Scientist: How does a minibinder grip a site made of prolines, small nonpolar side chains and exposed backbone, with little charge to pair with? The target is the spore protease YyaC from Paenibacillus.

Target sequence: MERLYTVDGEGLKRELLDLRGKINGRPITFLCIGTDRSTGDALGPLVGTALSNAGYERVIGTLASPCDANTLPAWMTELAAVPAGAEAVVAIDAALGRPESVGRFQVTHVPMLPGASMGRNLPPVGDYGIAGIVNGNGIKSYAILQNTSLHRVMTMADTIVHAITAAFPR

Starting binder: MTPEEFVEYVYDFVKDFNFTEEQLRKVFKTYFEAAEYYYGIPNGGLSKDELFDVLFERFKERLRQ

Folding the sequences together gives this model.
């Protein structure tokens, strides 16, 4: 199985600039998955809130209105109604990974399985994905997410937002 | 993931919604690309496009039942 490489913030910017070519001028919807109920799950909502505050209009999932396990299916039905090729959907979610990857990112060119690294069984979403590896894998994913450094998650969210604004200016 | 498991996996999501065939194809493609990448689907010698077409026809048949 081909494994995706993790990148730092400069690498993330470069990956998103390459992705811009594949998107080829289509409108982009940012699908920011997560909840503010634990620090480790807040990456998506933090990104979504920051993008909305920066004037991006096609944002799903913020701190005030999270796209979590309960609301994701309804958003997927709305996204299904958009004609194929009329937009690009970039999904953003937190992940758990290897210790050496913590604080790093992965960009995927396939639909994302949200929360898969945390043992969640959510529907696949999006055309492309950005995963932020917020903590290491372990036995109790929920406890790991609850004890994840908020500062790290906020720093990672800022890094994602800067990479997005560089690659996909409003 | 077996072809039969995959078809049922998509069916379980879509069965409660009133999608057009175009919308169903879009959702099915999203599921197919994810399942192929993360789990693999046995293809019996078919190309990826051939496998998609076969499974999408089985999926549409499942919806009629």
């Amino acid at each position: 199985m081909e494994r995706l490489y993790t990148v730092d913030g400069e690498g993330l910017k470069r990956e998103l600039l390459d992705l811009r070519g594949k998107i080829n001028g289509r409108p982009i919807t940012f699908l920011c998955i997560g909840t503010d109920r634990s620090t480790g799950d807040a990456l998506g909502p933090l990104v979504g809130t920051a993008l909305s505050n920066a004037g991006y209009e096609r944002v799903i999932g913020t701190l005030a209105s999270p796209c979590d396990a309960n609301t994701l299916p309804a958003w997927m039905t709305e996204l299904a109604a958009v004609p194929a090729g009329a937009e690009a959907v970039v999904a953003i979610d937190a992940a758990l990974g290897r210790p050496e990857s913590v604080g790093r990112f992965q960009v995927t060119h396939v639909p994302m399985l949200p929360g898969a690294s945390m043992g969640r069984n959510l529907p696949p979403v999006g055309d492309y994905g950005i995963a932020g590896i917020v903590n290491g894998n372990g036995i109790k994913s929920y406890a790991i997410l609850q004890n994840t450094s908020l500062h790290r998650v906020m720093t990672m969210a800022d890094t994602i937002v800067h990479a997005i604004t560089a690659a996909f200016p409003r | 993931m077996t072809p039969e498991e995959f078809v049922e996996y998509v069916y379980d999501f879509v069965k409660d919604f009133n999608f057009t065939e175009e919308q169903l194809r879009k959702v099915f493609k999203t599921y197919f690309e994810a399942a192929e990448y993360y789990y693999g689907i046995p293809n019996g010698g078919l190309s990826k496009d051939e496998l998609f077409d076969v499974l999408f026809e089985r999926f549409k048949e499942r919806l009629r039942q």

Colleague: The binder's first helix and following loop meet a target helix around M76, T77 and A80, while its second helix extends across target loops carrying V110, P111, L113, P123 and P124. Every structure and binding effect here comes from a computational prediction, with nothing measured.

Scientist: Is predicted binding lower or higher after F17→L and Y37→K in the binder?

Colleague: Much lower. Originally, F17 rests on the target's T77 and Y37 on its V110. The mutant gives up both rings and has no reliable pose, so I can't apportion the loss.

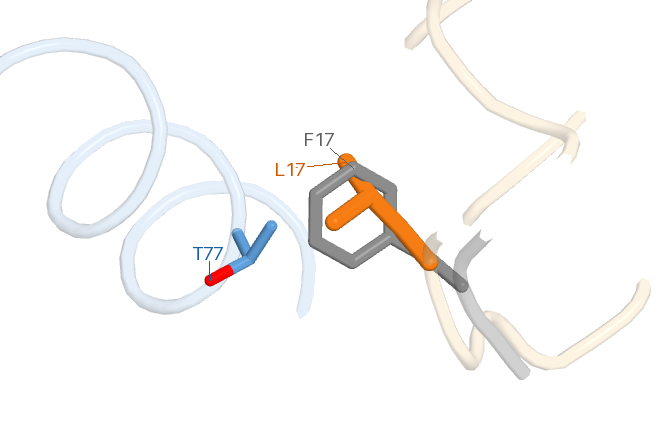
F17→L beside target T77, overlaid on the earlier pose, with old side chains gray, new ones orange and target residues blue. Here and below, any dashes link polar atoms that lie close in one sampled model; the text follows the consensus of the predictions, so the two can differ.

Scientist: Do Y9→L and F17→Y undermine what the incumbent, our best design so far, does well?

Colleague: Yes, badly, in the prediction. L9 loses tyrosine's faint contact with target L122 and P124, and Y17 only grazes target P73 and T77. Farther away, binder Y38 loses its hydrogen bond to the target's P111 backbone, suggesting the whole fit shifts.

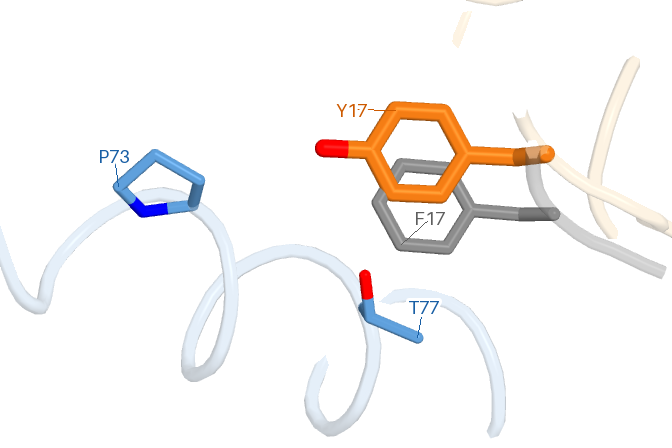
F17→Y with target P73 and T77.

Scientist: With K26→L and Y31→F, would binding suffer?

Colleague: Yes, it is expected to suffer greatly. K26 hydrogen-bonds to the backbone of target L79 and V82, which leucine's side chain cannot do. Y31 lies against target P123 and P124. No dependable pose emerges to separate the two effects.

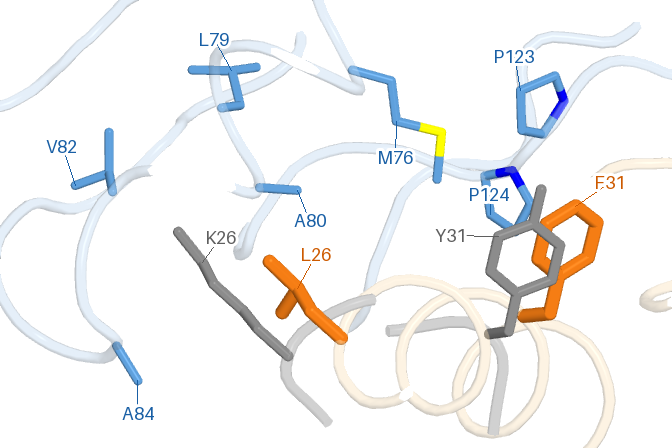
K26→L and Y31→F with target L79, V82, P123 and P124.

Scientist: Is binding lower or higher after F17→E and Y37→I?

Colleague: Predicted binding is far lower, and the placement is uncertain. Glutamate brings charge where a ring covered target T77, and isoleucine may lack the reach to cover target V110.

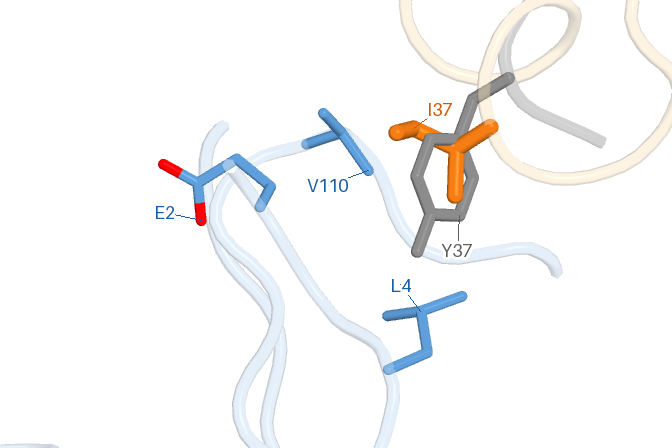
Y37→I with target E2, L4 and V110.

Scientist: Does Y37→I paired with T30→E undermine the incumbent?

Colleague: Yes, the modelled loss is large, with no trustworthy pose. T30 sits against target P111 and P124, where a longer, charged side chain could be hard to bury. Y37→I might also be responsible.

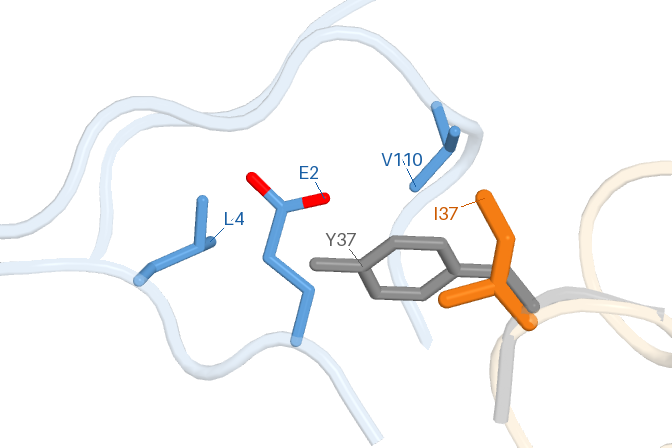
Y37→I overlaid on the earlier pose, near target E2, L4 and V110.

Scientist: Would binding suffer with Q23→M and Y31→R?

Colleague: Yes, severely, by the prediction. Q23 contacts target A80 and A81, and Y31 covers target P123 and P124. Aromatic faces stack well on prolines, and flexible, charged arginine may be a poor substitute, though the mutant's pose is too uncertain to tell.

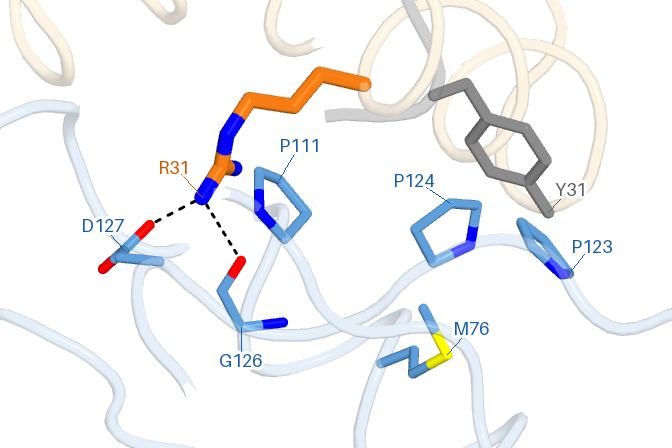
Y31→R with target M76, P123 and P124.

Scientist: Is binding lower or higher after Y9→F and F17→K?

Colleague: Far lower, as computed, with no settled pose. Y9 only brushes target L122 and P124 and keeps its ring, so I suspect the charge replacing F17 against target T77. That remains an inference.

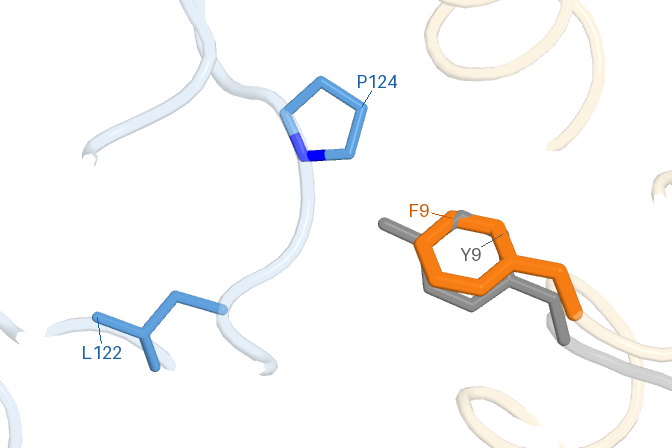
Y9→F with target L122 and P124.

Scientist: Do F17→M and E22→D undermine the incumbent?

Colleague: Yes, predicted binding falls, though less steeply. Position 22 has no persistent target contact either way. M17 only skims target T77, and binder Y38's hydrogen bond disappears. Being nonpolar may not be enough at 17.

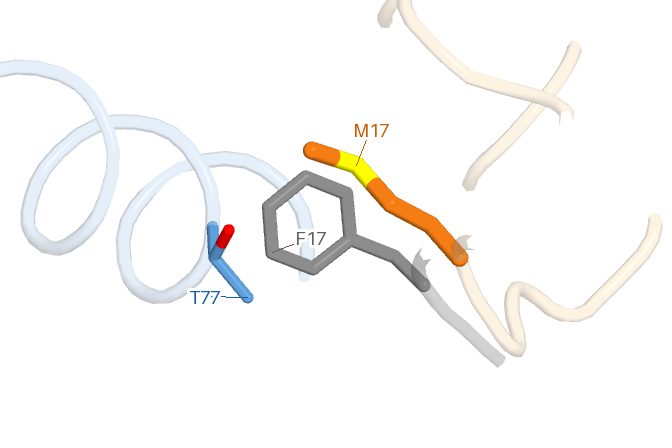
F17→M with target T77.

Scientist: If T30→F and Y38→Q were made, would binding suffer?

Colleague: Yes, the prediction is much worse and yields no reliable pose. Phenylalanine may crowd threonine's space against target P111 and P124. Glutamine can hydrogen-bond, but lacks the ring Y38 lays on target V110 and L113.

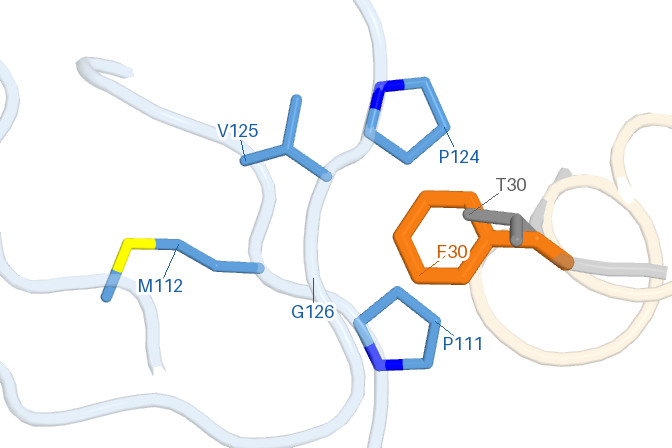
T30→F overlaid on the earlier pose, near target P111, P124 and V125.

Scientist: Is binding lower or higher after F19→Y and E33→L?

Colleague: Lower in the model. L33 still touches target P111. Y19 gains a hydrogen bond to target T77 but loses target A80. Binder F17 also leaves T77, and binder Y38 loses both V110 and its bond to P111. A new hydrogen bond need not repay lost packing.

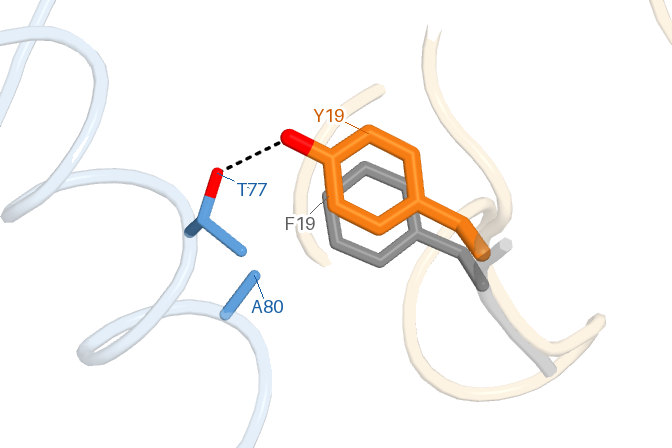
F19→Y with target T77 and A80.

Scientist: Do F19→S and Y38→F undermine the incumbent?

Colleague: Yes, heavily; the predicted complex has no dependable pose. Serine is probably too small to span target T77 and A80, and F38 lacks the hydroxyl for bonding to the target's P111 backbone. Either could matter.

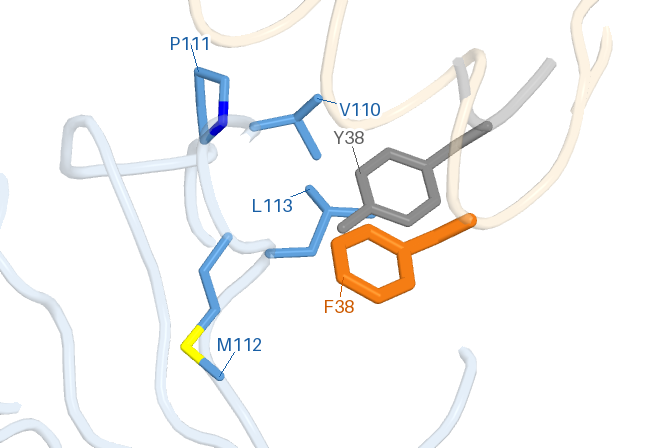
Y38→F with target V110, P111 and L113.

Scientist: Would binding suffer with E33→D and E36→L?

Colleague: No, it is predicted to improve, and this mutant replaces the starting design as the incumbent. D33 touches target P111 as glutamate did, and position 36 makes no lasting contact before or after. The contacts don't explain the gain, though removing a negative charge from the helix might contribute.

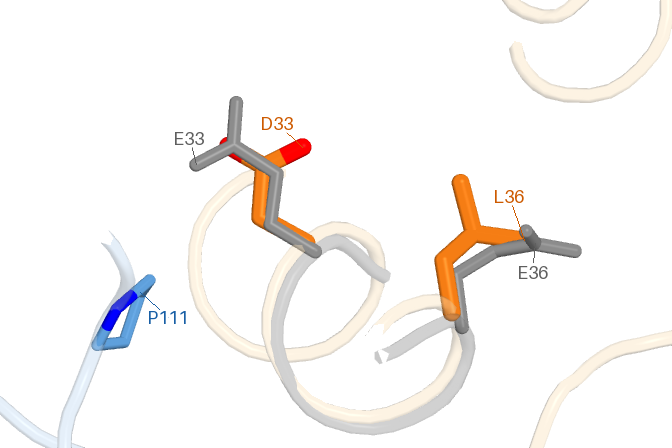
E33→D and E36→L with target P111.

Scientist: Is binding lower or higher after adding F17→Y and A34→R?

Colleague: Much lower in the prediction, with no credible pose. A34 fits against target P124, where arginine probably lacks room. The ring on target T77 also gains a hydroxyl, clouding the attribution.

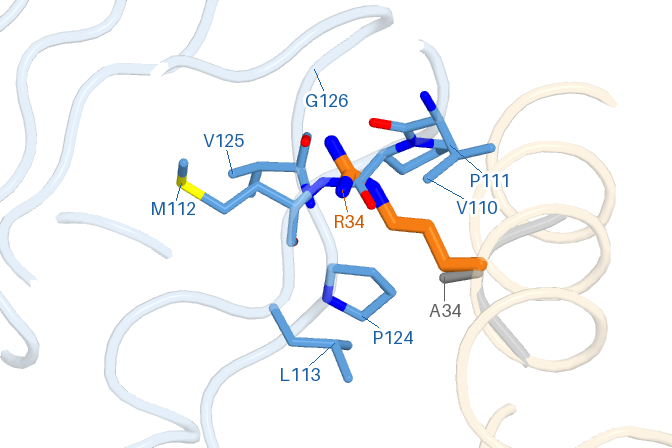
A34→R overlaid on the earlier pose, near target P111, L113 and P124.

Scientist: Do A35→S and Y39→F undermine the incumbent?

Colleague: No, they build on it: predicted binding improves, and both are carried forward. Position 35 has no stable target contact either way, while F39 keeps tyrosine's contact with target L113. A purely nonpolar ring may suit that leucine better, but neither substitution is tested alone.

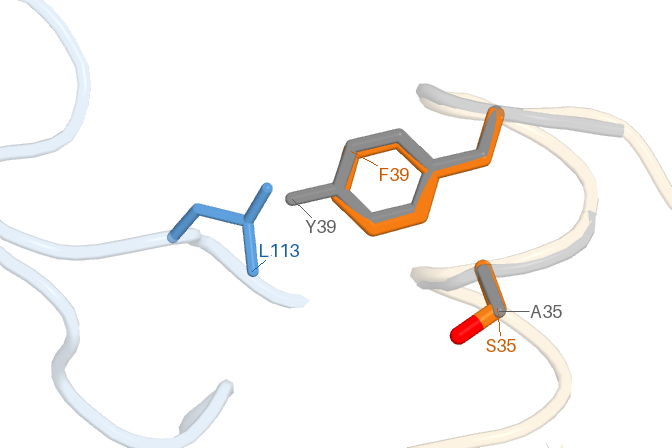
Y39→F and A35→S with target L113.

Scientist: If F13→L and Y37→I were added, would binding suffer?

Colleague: Yes, a large drop is predicted, and the pose becomes unreliable. In the incumbent, F13 bridges target P73, M76 and P123, which leucine may be too small to do. The ring on target V110 goes too.

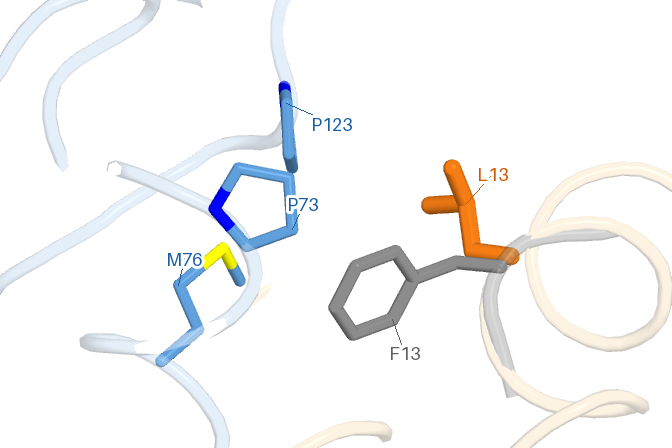
F13→L overlaid on the earlier pose, near target P73, M76 and P123.

Scientist: Is binding lower or higher after F17→D and F19→M?

Colleague: Far lower, as modelled. D17 hardly reaches target T77, and M19 keeps T77 but loses target A80. Binder Y31 also loses target P123, and binder Y38 its hydrogen bond, so the loop's rings may help seat the second helix.

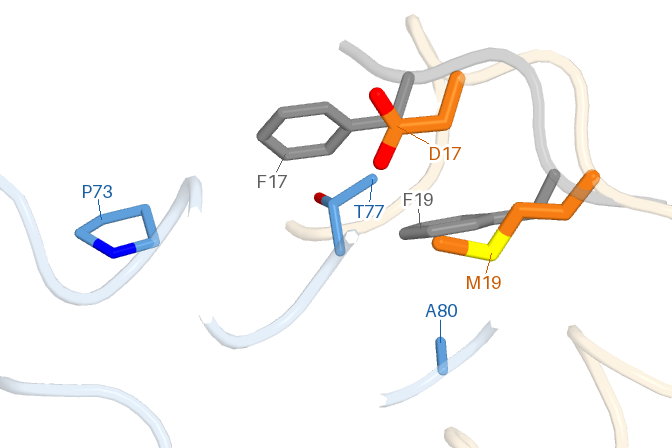
F19→M and F17→D with target P73, T77 and A80.

Scientist: Which design comes out best?

Colleague: The one carrying E33→D, A35→S, E36→L and Y39→F. Its predicted interface is confident and rates far above the start.

Final binder: MTPEEFVEYVYDFVKDFNFTEEQLRKVFKTYFDASLYYFGIPNGGLSKDELFDVLFERFKERLRQ

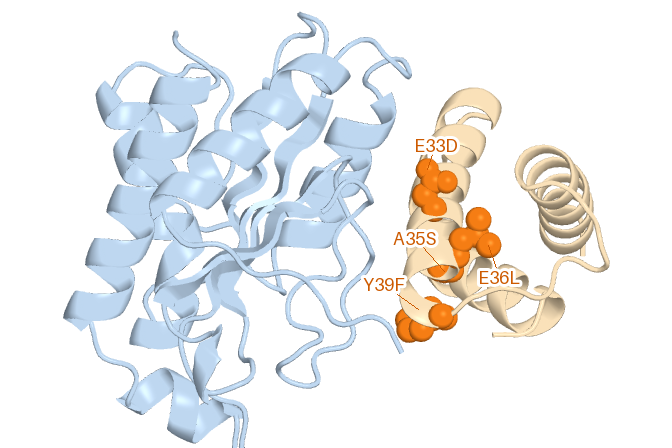
The final complex, with the target pale blue, the binder pale orange and changed side chains as orange spheres.

Scientist: So what does this target want?

Colleague: The predictions favor broad aromatic coverage: binder F13 on target P73, M76 and P123, F17 and F19 around target T77, Y31 on target P123 and P124, and Y37 and F39 on target V110 and L113. They favor binder K26 and Y38 for hydrogen bonds to the target's backbone, and small residues at binder positions 30 and 34 against its prolines.

The gains come from modest changes along the second helix that preserve these contacts. Since substitutions come in pairs, each position's preference is inferred, but the predictions argue against replacing phenylalanine at 17 or 19, trading rings for smaller or charged side chains, removing the backbone-bonding groups, or adding bulk at 30 and 34.